Substitutions in a minibinder designed against a SUKH-4 immunity protein

The target was a SUKH-4 immunity protein from Actinomycetes.

Target sequence: MTEDRADLLTLLRRLDDPQHREWPRDYDRRETAALFDRLVKRLEGDFACRCATEQDTQDSSEYGRVTVPAAATVRGTRIVICISKFGSLALVCADNPGAFLGTEEALTAGELDPGDLRKADRALGDLGYAVLPEELLESTYDGPSRLHHHVERPSWWHRFFGTF

Starting minibinder sequence: MKRTVEIRYGDRVKTSPYGDPNRSVEYQEAMARRLAKNKARRMGVDYDVEFEEDEDGNRKAIIYLFPKQ

All structures and outcomes were predicted computationally, not measured by experiment.

The first candidate, K39L, ranked better than the starting design. K39, in the binder's helix, had formed hydrogen bonds to the backbone of target P97 and F164, whereas leucine only grazed those residues. Elsewhere, binder R34 gained a hydrogen bond to the backbone of target A99 and binder M43 settled against target F164, although binder Y18 stopped packing against target D95. The lysine's hydrogen bonds may not have repaid the cost of holding a charge beside nonpolar side chains. K39L became the parent, the design on which further substitutions were made and judged.

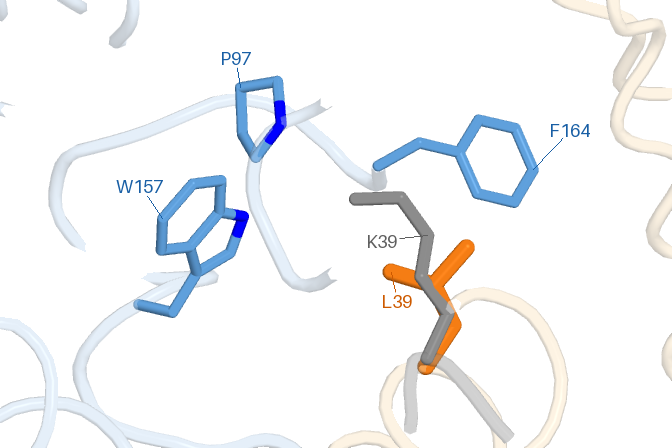
K39L is shown with the old side chain in gray, the new one in orange, and target P97, W157 and F164 in blue. Each close-up shows one of several predicted models, with close polar atoms joined by dashes; the text goes by what most predictions agree on, which may be fewer bonds.

R34A was strongly disfavored by the calculation. In the parent, this helix arginine lay against target A99 and F100, hydrogen-bonded to the A99 backbone and formed a salt bridge with target E105. The alanine candidate could not be placed reliably on the target, suggesting that the arginine's reach and charge helped anchor the helix.

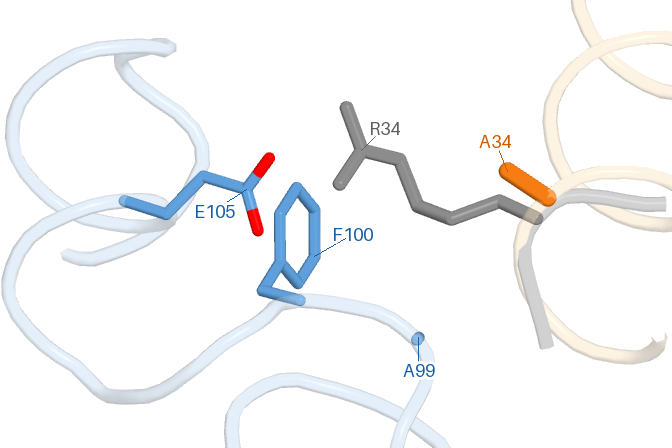
R34A is shown with target A99, F100 and E105.

G19S, in a binder loop, ranked worse than the parent. Glycine had made marginal contact with target R78, and serine only brushed R78 and D95. Neighboring binder residues gained backbone hydrogen bonds, but the salt bridge from binder K14 to target E54 was lost, as were the hydrogen bond from binder R34 to target A99 and the packing of binder L65 against target F164. Replacing a flexible glycine may have adjusted the loop at the expense of distant contacts.

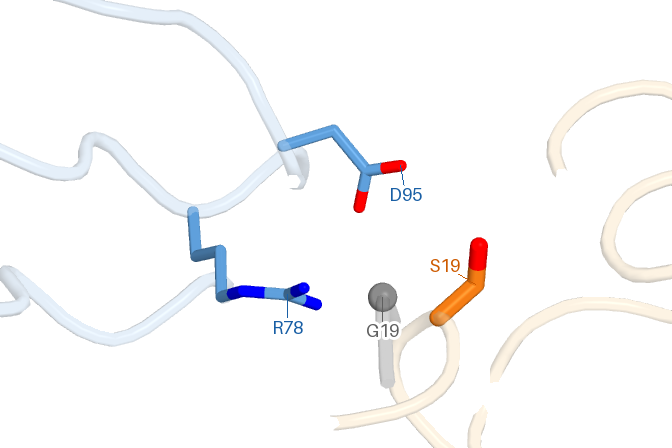
G19S is shown with target R78 and D95.

At the adjacent loop position, D20V gave a poorer predicted binder. Aspartate had rested against target A70, while valine met target G76 in a shifted binding pose. Binder Y18 picked up contacts with target T73 and V74, but binder Y9 lost its hydrogen bond to target H150 and its packing against F164, and binder K14 lost its salt bridge. The new nonpolar contact apparently did not compensate for the displacement.

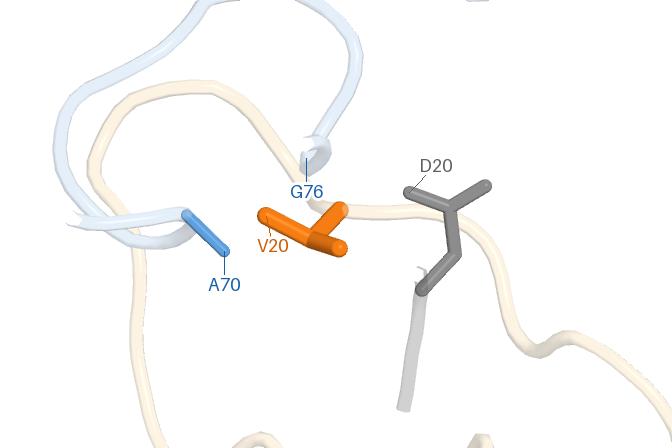
D20V is shown with target A70 and G76, with the old binder superimposed on the new pose.

L65I was predicted to be harmful. From the binder's fourth strand, leucine had reached target F164. Isoleucine kept no consistent contact with the target, and binder M43 also ceased to pack against F164. Because the isomers differ in where they branch, the result pointed to side-chain shape rather than hydrophobicity alone.

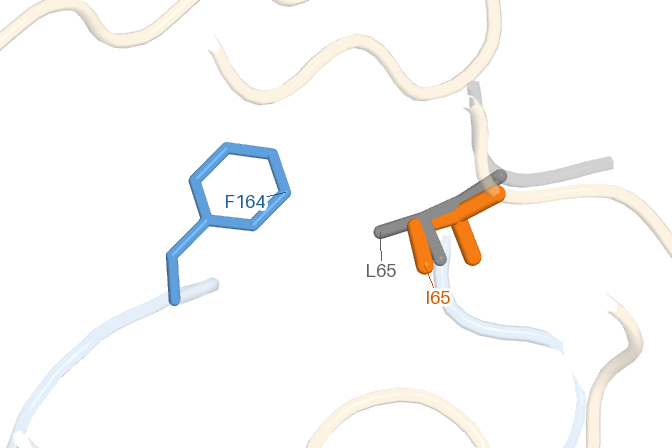
L65I is shown with target F164.

The double substitution D20L/R41Q ranked far worse. In the parent, loop residue D20 contacted target A70, while helix residue R41 lay against target L101 and made a backbone hydrogen bond to target R153. No dependable model of the new complex emerged. A hydrophobic residue at position 20 had already been disfavored, but the effect of leucine could not be separated from that of losing the arginine.

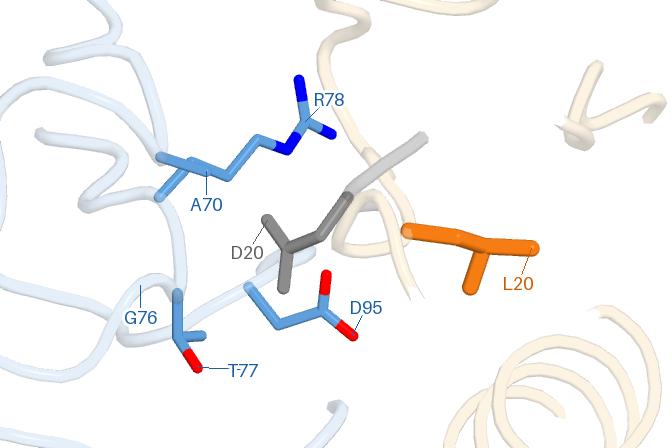
D20L is shown with target A70, G76, T77, R78 and D95, with the candidate superimposed on the parent's pose.

P17E/M31L was predicted to bind more tightly than the parent. In the binder's second strand, glutamate kept the backbone hydrogen bond that proline had made to target R78. In the helix, methionine had contacted target D95 and F100, and leucine retained only the F100 contact. Binder S16 also gained a hydrogen bond to target N96. An acidic residue near R78 and a less flexible hydrophobic residue against F100 were each plausible benefits, but neither substitution was tested alone. Both were carried forward with K39L.

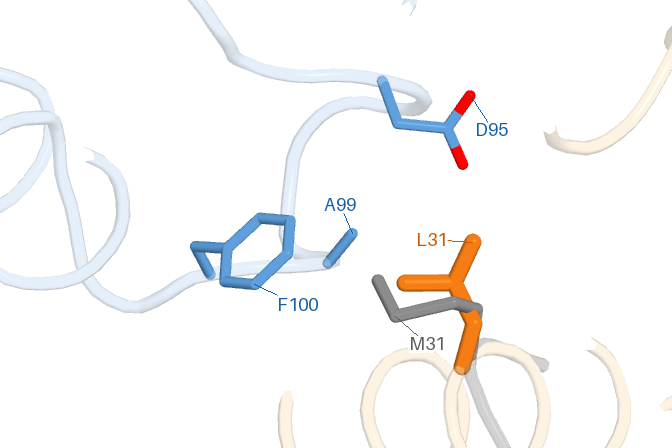
M31L is shown with target D95, A99 and F100.

K14N ranked worse than this new parent. The lysine, in the binder's second strand, had formed a salt bridge with target E54 and packed against target F164, while lying near the like charge of target R65. Asparagine preserved only the packing. The salt bridge therefore seemed to be worth more than any relief from repulsion by R65.

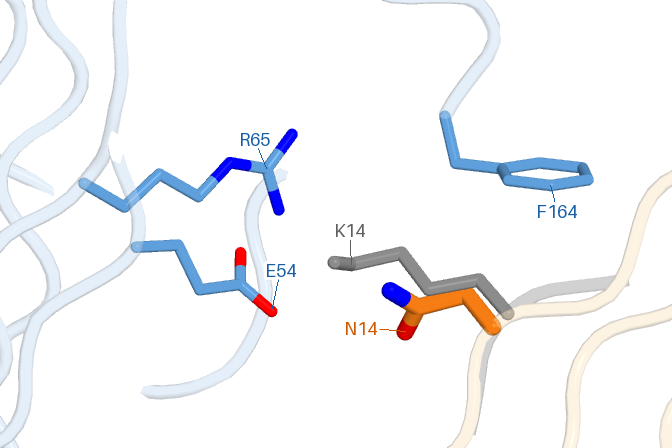
K14N is shown with target E54, R65 and F164.

Reversing the same charge with K14D produced a much poorer predicted binder. Aspartate held no stable contact with the target, so the F164 packing disappeared along with the E54 salt bridge. Binder Y9 also lost its packing against target V151, and binder R12 its packing against target T163 and F164. Repulsion from E54 could explain why aspartate fared worse than the similarly sized but neutral asparagine.

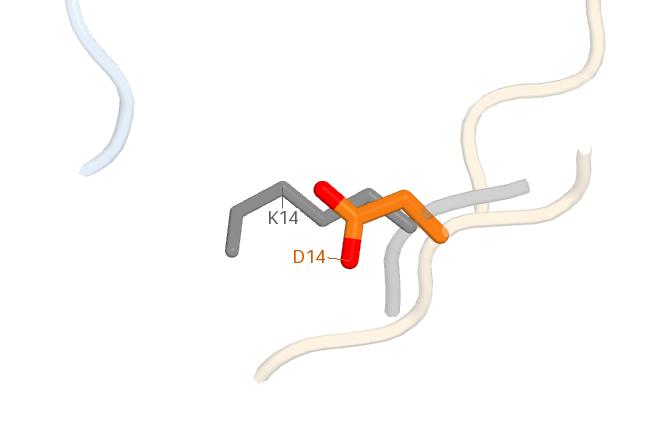
K14D is shown with the old binder superimposed on the new pose and no target residue near enough to be drawn.

R42A was strongly disfavored by the calculation. This arginine in the binder's helix had formed salt bridges with target E134 and E138 and lain against E138, W157 and H158. With alanine, the calculation found no trustworthy binding arrangement. Arginine can pair with acidic groups while resting its long side chain on aromatic rings, and a methyl group presumably replaced neither function.

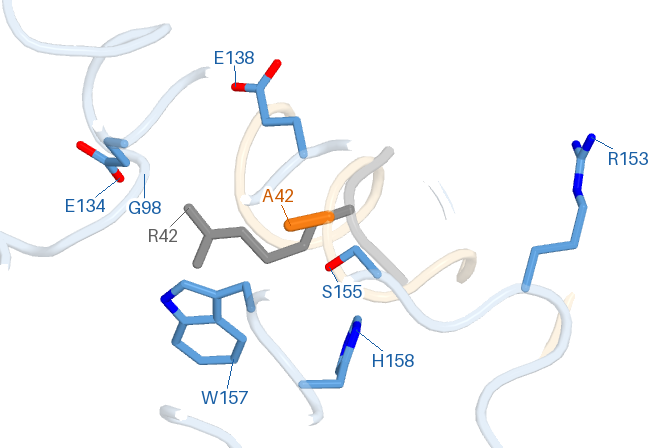
R42A is shown with target residues including E134, E138, W157 and H158.

R8L/R34Y ranked far below the parent. R8, in the binder's first strand, had only skimmed target F164, whereas binder R34 contacted target F100 and paired with target E105. The candidate's position on the target was too uncertain to assign new contacts. Loss of the E105 salt bridge would be consistent with R34A, although a contribution from R8L could not be excluded.

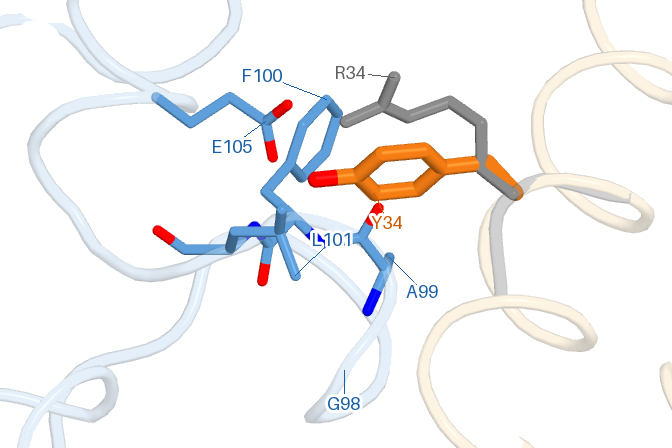
R34Y is shown with target G98, A99, F100, L101 and E105, with the candidate superimposed on the parent's pose.

R42M was predicted to bind much more weakly. Methionine maintained packing against target E138 and W157 and made a backbone hydrogen bond to target S155, but it gave up the salt bridges to E134 and E138 and the H158 contact. Binder S16, E17 and N38 gained contacts, while binder R12, Y27 and M43 lost some packing. Together with R42A, this suggested that a long side chain was insufficient here without the positive charge.

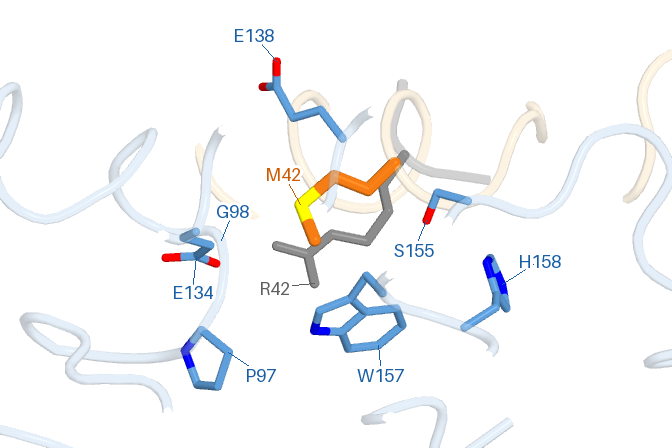
R42M is shown with target residues including E134, E138, S155 and W157.

D20N ranked far better than the parent. The loop aspartate had only lightly touched target A70 and G76. Asparagine packed against G76 and formed hydrogen bonds with the backbone of target R75 and with target T77 and E111. In addition, binder E17 gained packing against target R78 and a backbone hydrogen bond to target N96, and binder L31 reached target D95. The amide is about the size of the carboxylate it replaced, but it can donate hydrogen bonds and is not repelled by E111. This probably explained the improvement, and it fitted the earlier results with valine and leucine, whose side chains remove the charge without supplying a donor. D20N joined P17E/M31L/K39L in the parent.

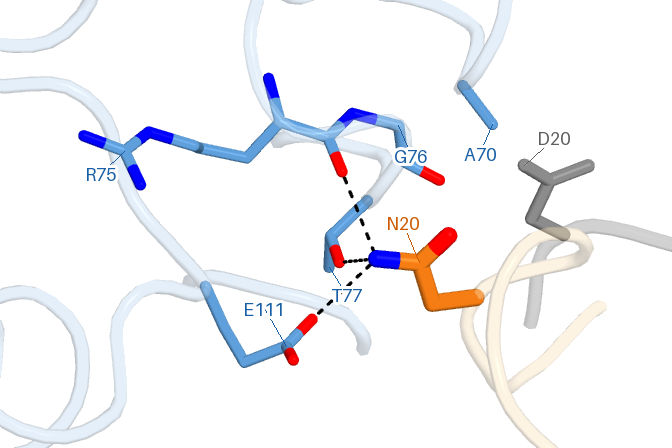
D20N is shown with target A70, R75, G76, T77 and E111.

M43F, in the binder's helix, was disfavored. Methionine had packed against target V151 and F164, with a main-chain hydrogen bond to the backbone of target R153. Phenylalanine instead contacted target H158, T163 and F164 and lacked that bond. Binder R42 lost its packing against H158 and binder L65 its packing against F164, suggesting that the rigid ring competed for surface already used by other binder residues.

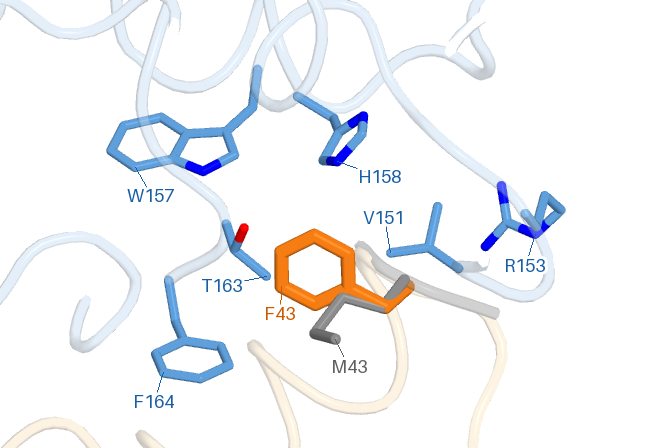
M43F is shown with target V151, R153, W157, H158, T163 and F164.

S16T was predicted to be harmless, ranking about level with the parent. In the binder's second strand, the serine's hydrogen bond to target N96 gave way to a threonine hydrogen bond to target R78, and binder K68 came near the like charge of target R153. The exchange appeared roughly even, and serine was retained.

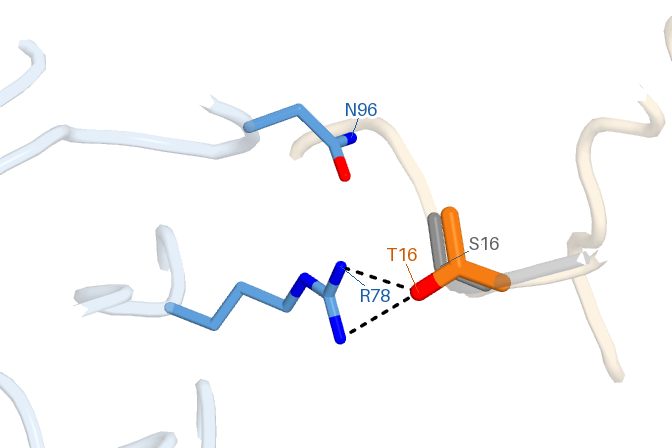
S16T is shown with target R78 and N96.

G44R left the ranking essentially unchanged. Glycine, in the loop after the binder's helix, had scarcely met target E152 and R153. Arginine hydrogen-bonded to target T140 and the backbone of target E138, and lay against T140 and R153. Binder R12 gained packing against target H150 but lost its hydrogen bond to target T163, and binder M43 lost its backbone bond to R153. The losses may have offset the new contacts, and the substitution was not kept.

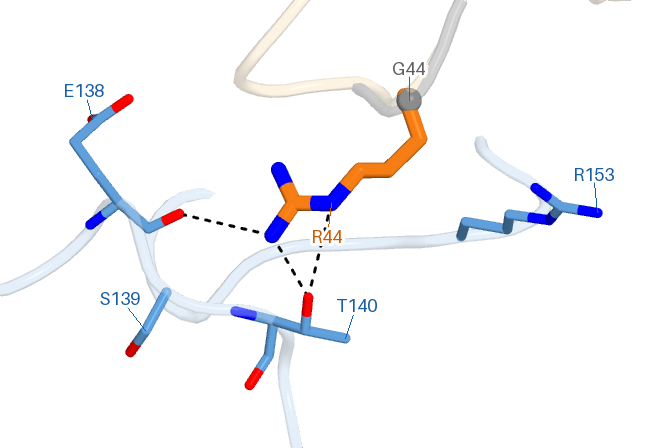
G44R is shown with target E138, S139, T140 and R153.

R42P was predicted to be very harmful. Proline retained contact with target H158 but lost the salt bridges to target E134 and E138 and the packing against E138 and W157. Although binder L39 gained packing against target F164, binder Y9 and R12 lost contacts and binder M43 lost its backbone bond to target R153. Proline may have strained the helix, but the missing charge was the feature it shared with alanine and methionine at this position.

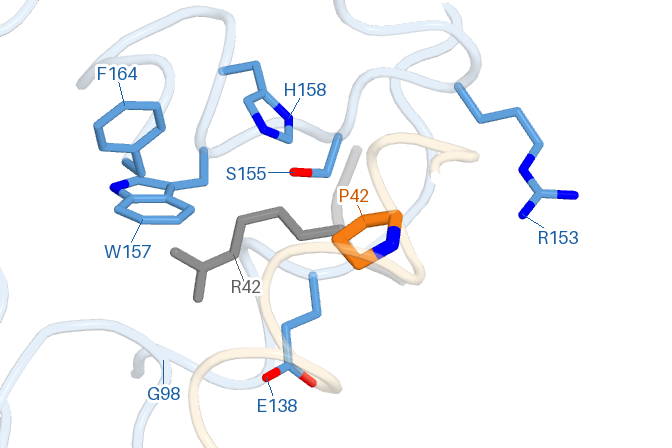
R42P is shown with target residues including E138, R153, W157 and H158.

R8Y/V45Y was a far poorer predicted binder than the parent. Tyrosine at strand position 8 lost even the arginine's glancing contact with target F164. At loop position 45, valine had rested against target E152, whereas tyrosine lay against target H150 and hydrogen-bonded to its backbone. Binder I7 and Y9 no longer packed against F164, and Y9 also lost its packing against target V151. Disengagement of the first strand was a likely cause, but it could not be assigned to either substitution alone.

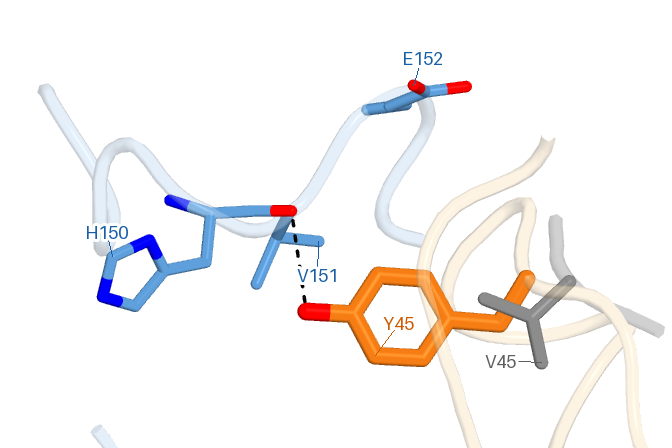
V45Y is shown with target H150, V151 and E152.

The best design overall was P17E/D20N/M31L/K39L, which ranked far better than the starting design and had a confidently predicted interface.

Final sequence: MKRTVEIRYGDRVKTSEYGNPNRSVEYQEALARRLAKNLARRMGVDYDVEFEEDEDGNRKAIIYLFPKQ

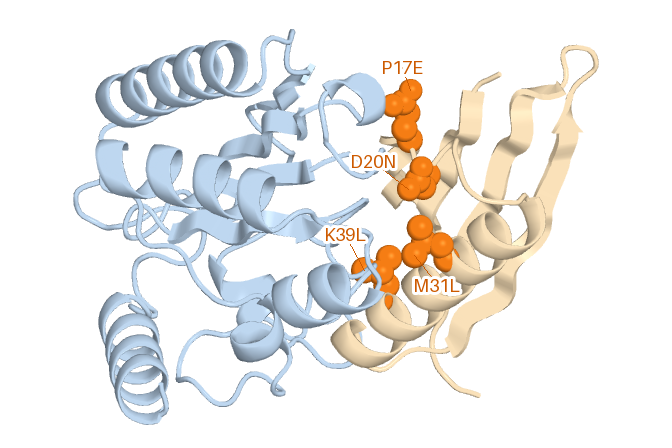
The whole final complex is shown with the target in pale blue, the binder in pale orange, and the side chains that differ from the starting design as orange spheres.

Taken together, the predictions favored a binder that met the target's acidic residues with long, positively charged side chains: R42 at target E134 and E138, R34 at target E105, and K14 at target E54. They favored a small, neutral hydrogen-bond donor at binder position 20, where asparagine engaged target R75, T77 and E111. Around target F164, they favored close nonpolar packing from binder I7, Y9, M43 and L65, with leucine preferred to lysine at nearby position 39. Binder E17 by target R78 and binder L31 against target F100 were supported only as a pair.

The changes to avoid, according to the calculation, were removing or reversing the positive charges at binder positions 14, 34 and 42, placing a hydrophobic residue at position 20, and replacing G19 with serine. Altering the fit around target F164 with phenylalanine at 43, isoleucine at 65, or tyrosines at 8 and 45 together was also disfavored. New contacts alone did not ensure a better rank, and the favored candidates all preserved the salt bridges of binder K14, R34 and R42 and the packing around target F164.